User: What is the target, and where does the binder sit on it?

Advisor: It is a bacterial transcriptional regulator, possibly just one domain of it. The site is a helical surface of hydrophobic side chains bordered by charged ones.

User: The target sequence is MINAETRREVLSRLKRIEGQVQGIQRMVAEDKYCVDILLQVSAVKGALEQVSKRLLGQHIESCVAEAFTAGDDRERERKIEELLEVFSRFGRTGR

The starting design, an 80-residue minibinder, is DALLVLQLIAAIFRQLQSSNQTFAEAVYAAGRELGVSEADTERAIRRMRRHGIDLDGSGDSPDDDENLARIIRVLRELLR

Co-folded model of the target and the binder:
Amino acid sequence: MINAETRREVLSRLKRIEGQVQGIQRMVAEDKYCVDILLQVSAVKGALEQVSKRLLGQHIESCVAEAFTAGDDRERERKIEELLEVFSRFGRTGR
Amino acid sequence: DALLVLQLIAAIFRQLQSSNQTFAEAVYAAGRELGVSEADTERAIRRMRRHGIDLDGSGDSPDDDENLARIIRVLRELLR
């Protein structure tokens, strides 16, 4: 579950990204220079990557917090396995 | 020791996000944070290098996320 602080930050960043995408739409509609559009697309991709890393960081902290209440090491090991799968899946975002 | 592994994962991730550190530097910093001896940390680093893990990267490329998973697997084996 996402805590309130992370939710606020992520929503704020996503709102800014929404504006950037709308800006790209206008540049395309106005037939702006292609390379300028590509630079803006690249900036949006970087901003989304930062959102992804923030969410992943908070998820990892939640796994640690839950590990303190776990009854045995098998549950803790399952959390480690989950994180390994997450890093493999989301660390290789299709750039 | 699974709890320690989880704590190390969190610490390493924080180090890589908050500073321009190499993977090796992040592992050392996480070890210090959690009270792992420098000798044990050095042993883990040597084992990671034997597995072919490039610890001199800084976590900014797509390949660096796979390195994190590989680092965690070695730590898990050594701290089980």

How do they meet?

Advisor: Binder helices 1 and 4 lie against a patch that includes target L56, I60, F68, I80, L83, L84 and F87. All the structures and binding outcomes here come from computation, not measurement.

User: What does L3I+F13N+G59E do to the binder? L3 lies against target A67, F68 and R76, F13 against L56, G57 and I60, and loop residue G59 grazes K53.

Advisor: Predicted affinity decreases sharply, and the model cannot place the mutant reliably. Trading an aromatic ring for a small polar amide on a hydrophobic patch is a plausible cause, but the other replacements may contribute.

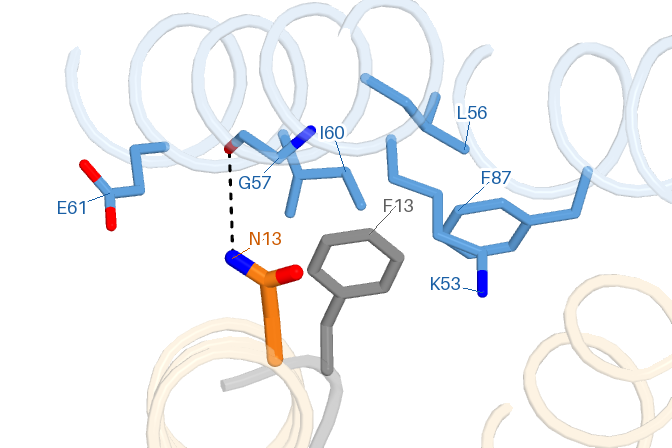
F13N near target L56, G57, I60 and F87, with the old side chain gray, the new one orange and target residues blue. The close-ups each come from a single predicted structure, whose polar contacts are dashed; the text follows the consensus of the predictions, so the two can differ.

User: And Q7Y+I9E+D65G? Q7 brushes target V64 and F68, I9 touches L83 and F87, and D65 meets G91 near the like-charged E49.

Advisor: This is predicted to diminish binding greatly, leaving no dependable pose. Glutamate may put a charge among hydrophobic side chains, and glycine may loosen helix 4. The starting design stays.

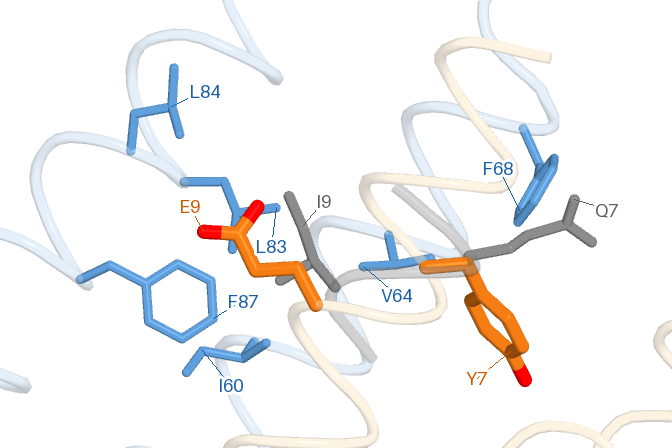
I9E and Q7Y with target V64, F68, L83 and F87.

User: What about L68M alone? That helix 4 leucine rests on target F87.

Advisor: The modelled interface improves, making this the best design so far. M68 still touches F87, which gains binder F13 as a neighbor and loses I9. Binder D65 also no longer sits close to target E49. Flexible methionine may let the helices settle more comfortably around the ring.

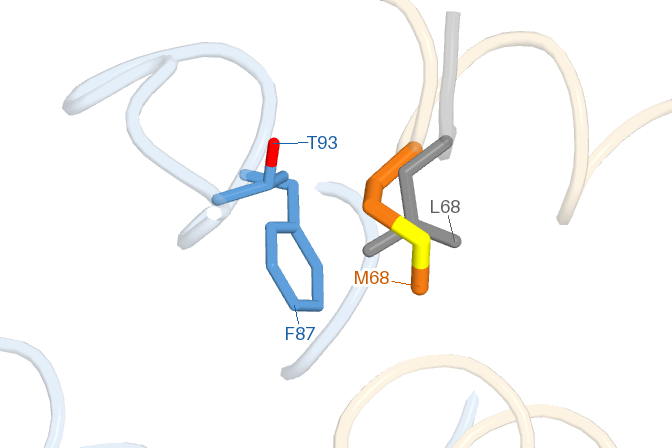
L68M beside target F87 and T93.

User: On that background, what comes of A2P+D65Y+E66D? A2 touches target R76 and E77, D65 contacts G91, and E66 only skims it.

Advisor: The mutant outperforms its parent in silico, and all three replacements carry forward. Y65 hydrogen-bonds to target E49 and lies against F87 and F90. P2 adds target D73, while D66 remains peripheral. Tyrosine seems suited to a spot where an acid adjoins aromatic rings, though its share of the gain is not isolated.

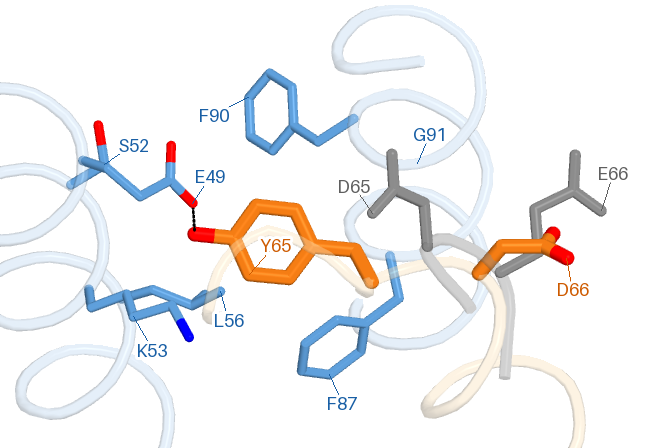
D65Y and E66D with target E49, F87, F90 and G91.

User: How does D64T+I72V fare? D64 has no lasting target contact, and I72 sits against target L84 and F87.

Advisor: Predicted affinity is about the same, so neither is kept. T64 finds no steady partner, and V72 keeps both neighbors. Binder I9 regains F87 and binder D60 forms a salt bridge with target K53, which might offset the smaller side chain.

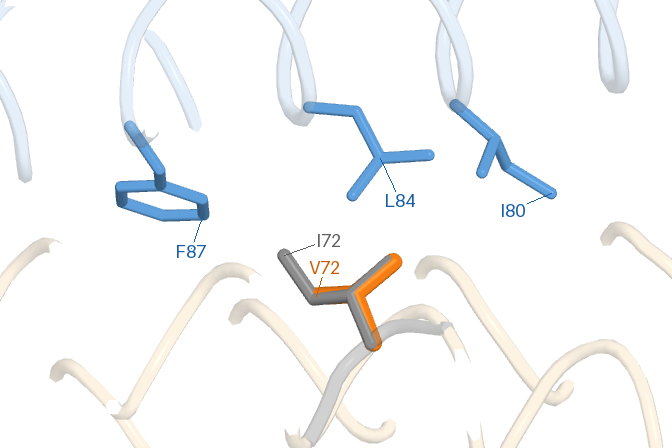
I72V against target I80, L84 and F87.

User: What about F13Y? In the best design so far, F13 touches target K53, L56, G57, I60 and F87.

Advisor: The modelled interface holds level, and F13 stays. Tyrosine keeps those contacts except K53. The ring probably does the work, with no evident benefit from the hydroxyl.

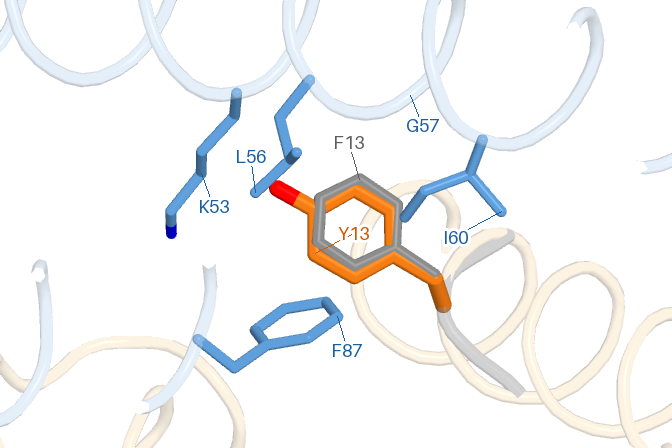
F13Y among target K53, L56, G57, I60 and F87.

User: And A69E+R80Q? A69 touches target F87, while binder R80 has no consistent partner.

Advisor: Predicted binding hardly moves, and the pair is set aside. E69 contacts target S88, binder R73 loses its hydrogen bond to that serine, and Q80 stays unengaged. This looks like one contact traded for another.

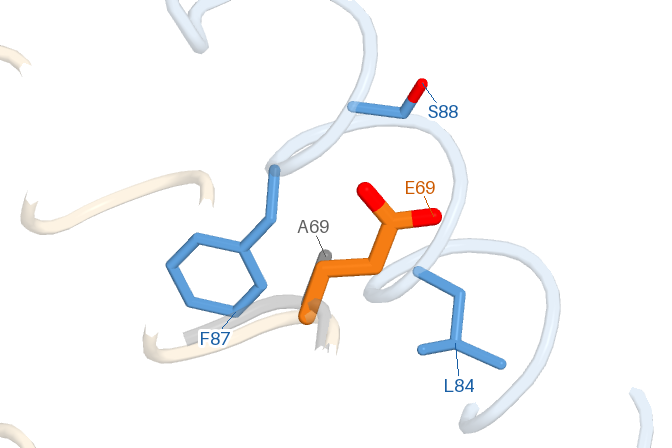
A69E near target L84, F87 and S88.

User: What happens with L6M+P62L? L6 nestles against target R76, K79 and I80, and loop residue P62 against E49.

Advisor: The modelled interface deteriorates, so both are dropped. M6 leaves target R76 and spreads toward C63, V64, A67 and L83. L62 makes a backbone hydrogen bond to E49 and reaches S52, K53 and F90. However, binder R14 loses its salt bridge to E61, Y65 its hydrogen bond to E49, and F13 its contact with F87. The new contacts may come at the cost of better ones.

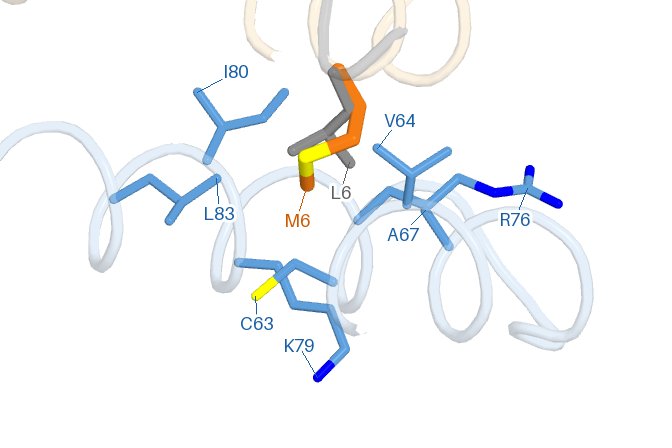
L6M with target C63, V64, A67, K79, I80 and L83.

User: What does A69E do by itself, replacing the alanine beside target F87?

Advisor: It performs on a par in silico and is not adopted. E69 touches target L84 and S88, and binder R73 again loses its hydrogen bond to S88. The position appears to tolerate a charge without profiting from it.

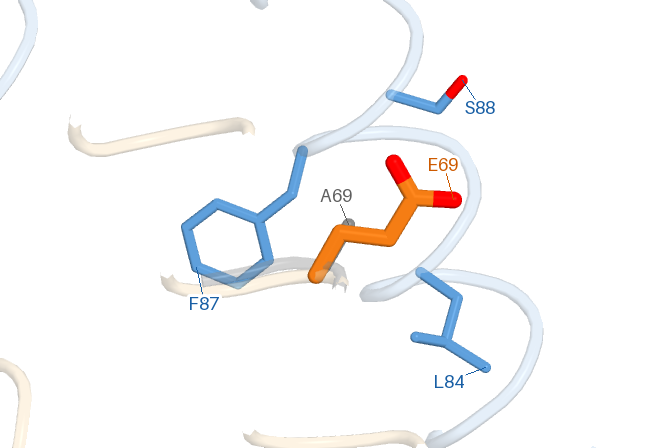
A69E alone, with target L84, F87 and S88.

User: And D63Y? This loop aspartate forms a salt bridge with target R95.

Advisor: Predicted affinity is essentially unchanged, so D63 remains. Tyrosine lies against R95 instead, perhaps substituting ring contact for the charge pair.

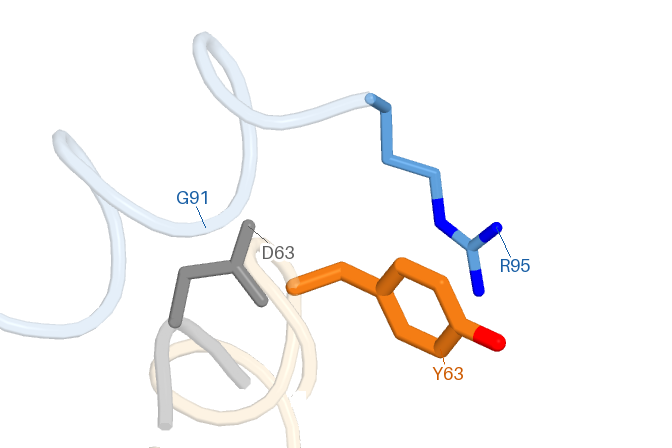
D63Y near target G91 and R95, with the old binder laid onto the new pose.

User: What about L3K+L6T+M68V? L3 contacts target A67, F68 and R76, L6 contacts R76, K79 and I80, and M68 contacts F87.

Advisor: The mutant badly underperforms in silico, with no trustworthy placement, and is discarded. Lysine and threonine make the start of helix 1 more polar, and valine shortens the reach toward F87. Any of these could undermine the hydrophobic fit.

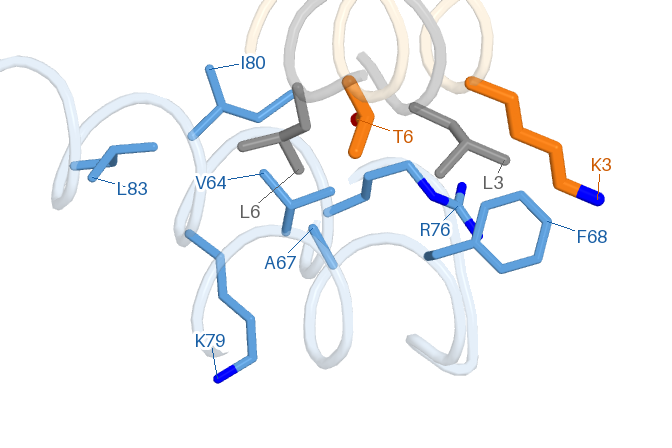
L6T and L3K with target A67, F68, R76, K79 and I80.

User: How about F13M+D64N+A69M? F13 spans target K53, L56, G57, I60 and F87, D64 has no stable contact, and A69 meets F87.

Advisor: These are predicted to diminish binding and are not retained. M13 keeps L56, I60 and F87 but loses K53 and G57. N64 grazes target E49 and K53, and M69 touches S88, whose hydrogen bond to binder R73 disappears. Since tyrosine is tolerated at 13, losing the ring is a reasonable suspect, though unproven.

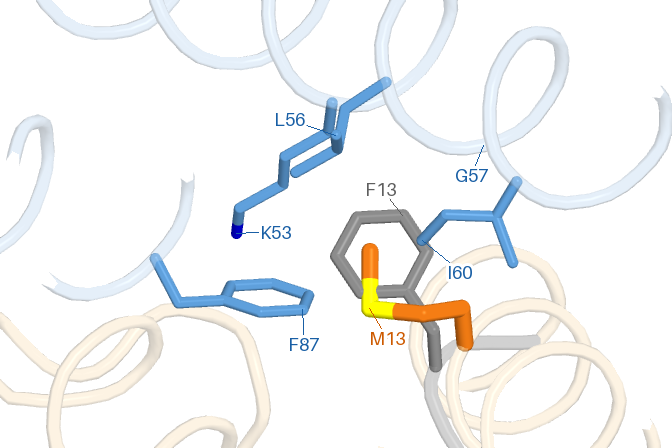
F13M with target K53, L56, G57, I60 and F87.

User: What does D63M do to the residue that pairs with target R95?

Advisor: The modelled interface is no better or worse to speak of, and aspartate stays. M63 touches target K53 instead. Together with D63Y, this suggests the salt bridge is dispensable.

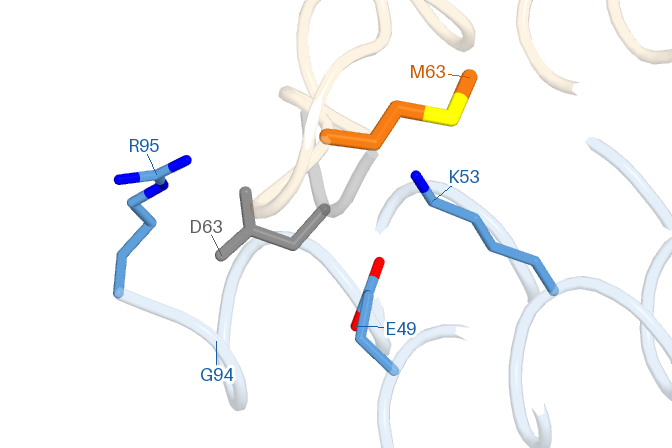
D63M with target E49, K53, G94 and R95.

User: And L6D+R14Q+I72Q? L6 lies against target R76, K79 and I80, R14 pairs with E61, and I72 touches L84 and F87.

Advisor: Predicted affinity decreases steeply, so none carries forward. The binder takes a different pose, where D6 forms a salt bridge with target R76 but sits near the like-charged E77. Q14 touches V64, and Q72 only brushes I80 and L84. Removing hydrophobic side chains from both helices, along with the E61 pairing, probably unseats the original arrangement.

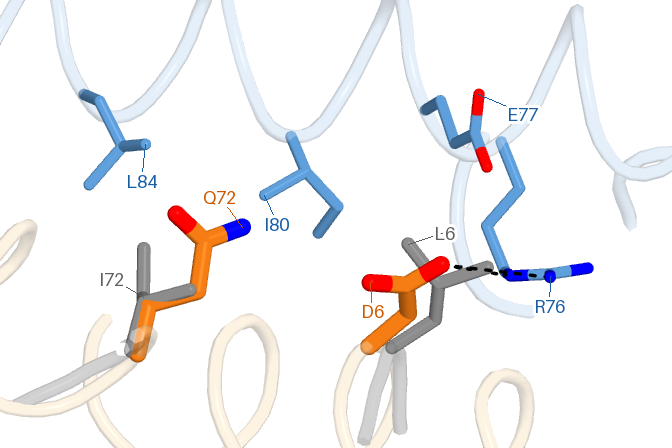
L6D and I72Q with target R76, E77, I80 and L84, the old binder laid onto the new pose.

User: What about L6R+D66Q+R76W? L6 contacts target R76, K79 and I80, and D66 skims F87 and G91. The binder's R76 forms salt bridges with target E77 and E81 and touches I80.

Advisor: The modelled interface deteriorates severely, no convincing pose emerges, and the mutant is dropped. Arginine at 6 would bring positive charge toward target R76 and K79, while tryptophan cannot form salt bridges with the glutamates. Both are plausible liabilities.

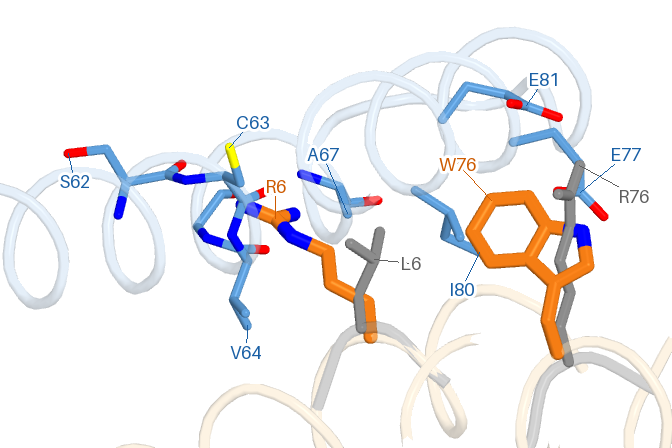
L6R and R76W near target V64, A67, E77, I80 and E81, with the mutant laid onto the earlier design's pose.

User: And L3N+L6F+R76K? The leucines together cover target A67, F68, R76, K79 and I80, and binder R76 pairs with E77 and E81.

Advisor: A large loss of binding is predicted, with the placement uncertain, so the best design so far stands. Asparagine gives up hydrophobic surface, phenylalanine may crowd its neighbors, and lysine keeps the charge but changes the hydrogen-bonding geometry. Their effects cannot be separated.

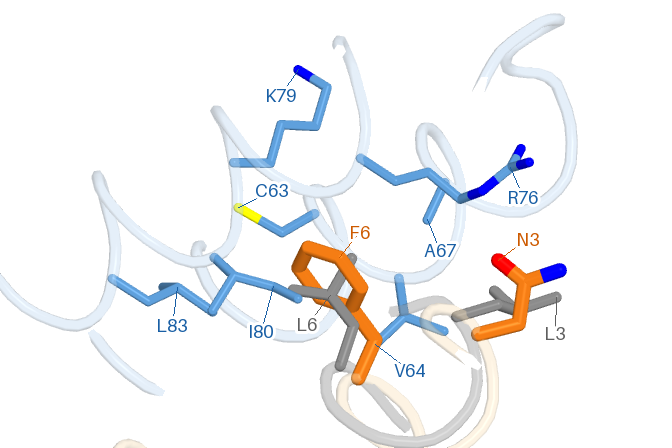
L6F and L3N with target V64, A67, R76, K79 and I80.

User: How does D64F+I72L turn out? D64 lacks a steady partner, and I72 rests against target L84 and F87.

Advisor: The pair is predicted to boost binding and joins the best design so far. F64 lies against target K53, and L72 adds I80 and L83 to the old contacts. Binder I9 shifts from L83 to F87, and Q7 leaves F68. Leucine's branching may fill the patch better, and the ring may cover the lysine's hydrocarbon stem, but neither is tested alone.

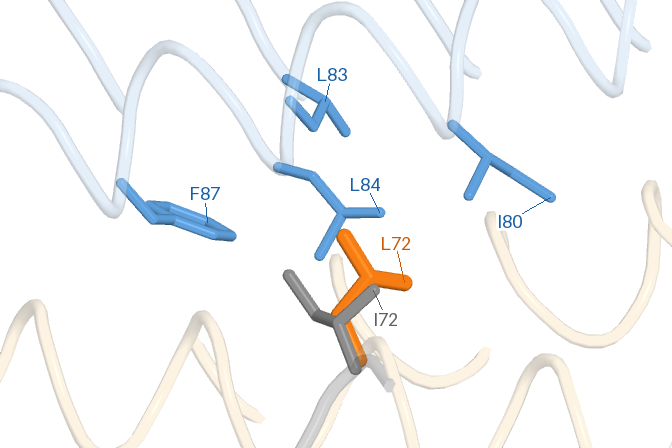
I72L against target I80, L83, L84 and F87.

User: What about V5T+L72F+R76E? V5 touches target I80, L72 touches I80, L83, L84 and F87, and binder R76 pairs with E77 and E81.

Advisor: Predicted affinity decreases drastically, and the mutant is not kept. T5 and F72 retain the same neighbors, but E76 loses both salt bridges and sits near target E81. Binder L3 also loses target R76. Charge reversal is the likeliest explanation, though added polarity at 5 or bulk at 72 could matter too.

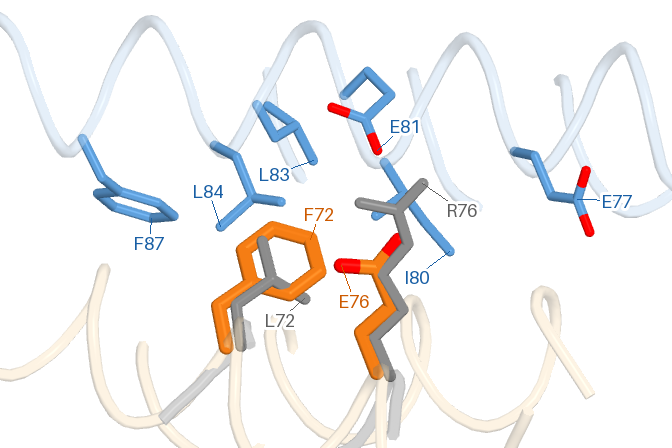
L72F and R76E with target E77, I80, E81, L84 and F87.

User: Which design comes out best overall?

Advisor: The one carrying A2P+D64F+D65Y+E66D+L68M+I72L. It far outperforms the start in silico, and its interface is modelled with confidence.

Its sequence is DPLLVLQLIAAIFRQLQSSNQTFAEAVYAAGRELGVSEADTERAIRRMRRHGIDLDGSGDSPDFYDNMARILRVLRELLR

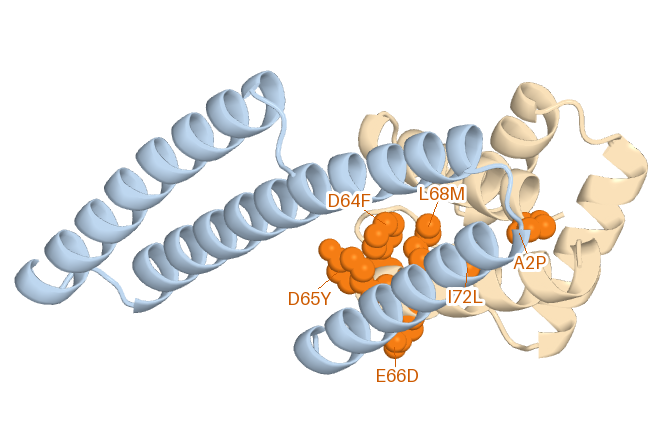
The whole final complex, with the target pale blue, the binder pale orange and side chains that differ from the start as orange spheres.

User: So what does this target want from a binder?

Advisor: The predictions favor hydrophobic coverage from both helices. On helix 1, that means leucines at 3 and 6 near target F68 and I80, aliphatic residues at 5 and 9, and an aromatic ring at 13 against L56 and I60. On helix 4, they favor methionine at 68 beside target F87 and leucine at 72 across I80, L83, L84 and F87. Only L68M shows a gain in isolation.

At the rim, the best models have phenylalanine at 64 against target K53, tyrosine at 65 hydrogen-bonding to E49, and arginines at 14 and 76 facing E61 and the E77 and E81 pair. Binder positions 63 and 69 appear tolerant.

The predictions disfavor polar or charged residues on the hydrophobic face, an acid at binder position 76, and new contacts that displace existing salt bridges or hydrogen bonds. These cautions come from combined replacements, so they are firmer as a pattern than for any one residue.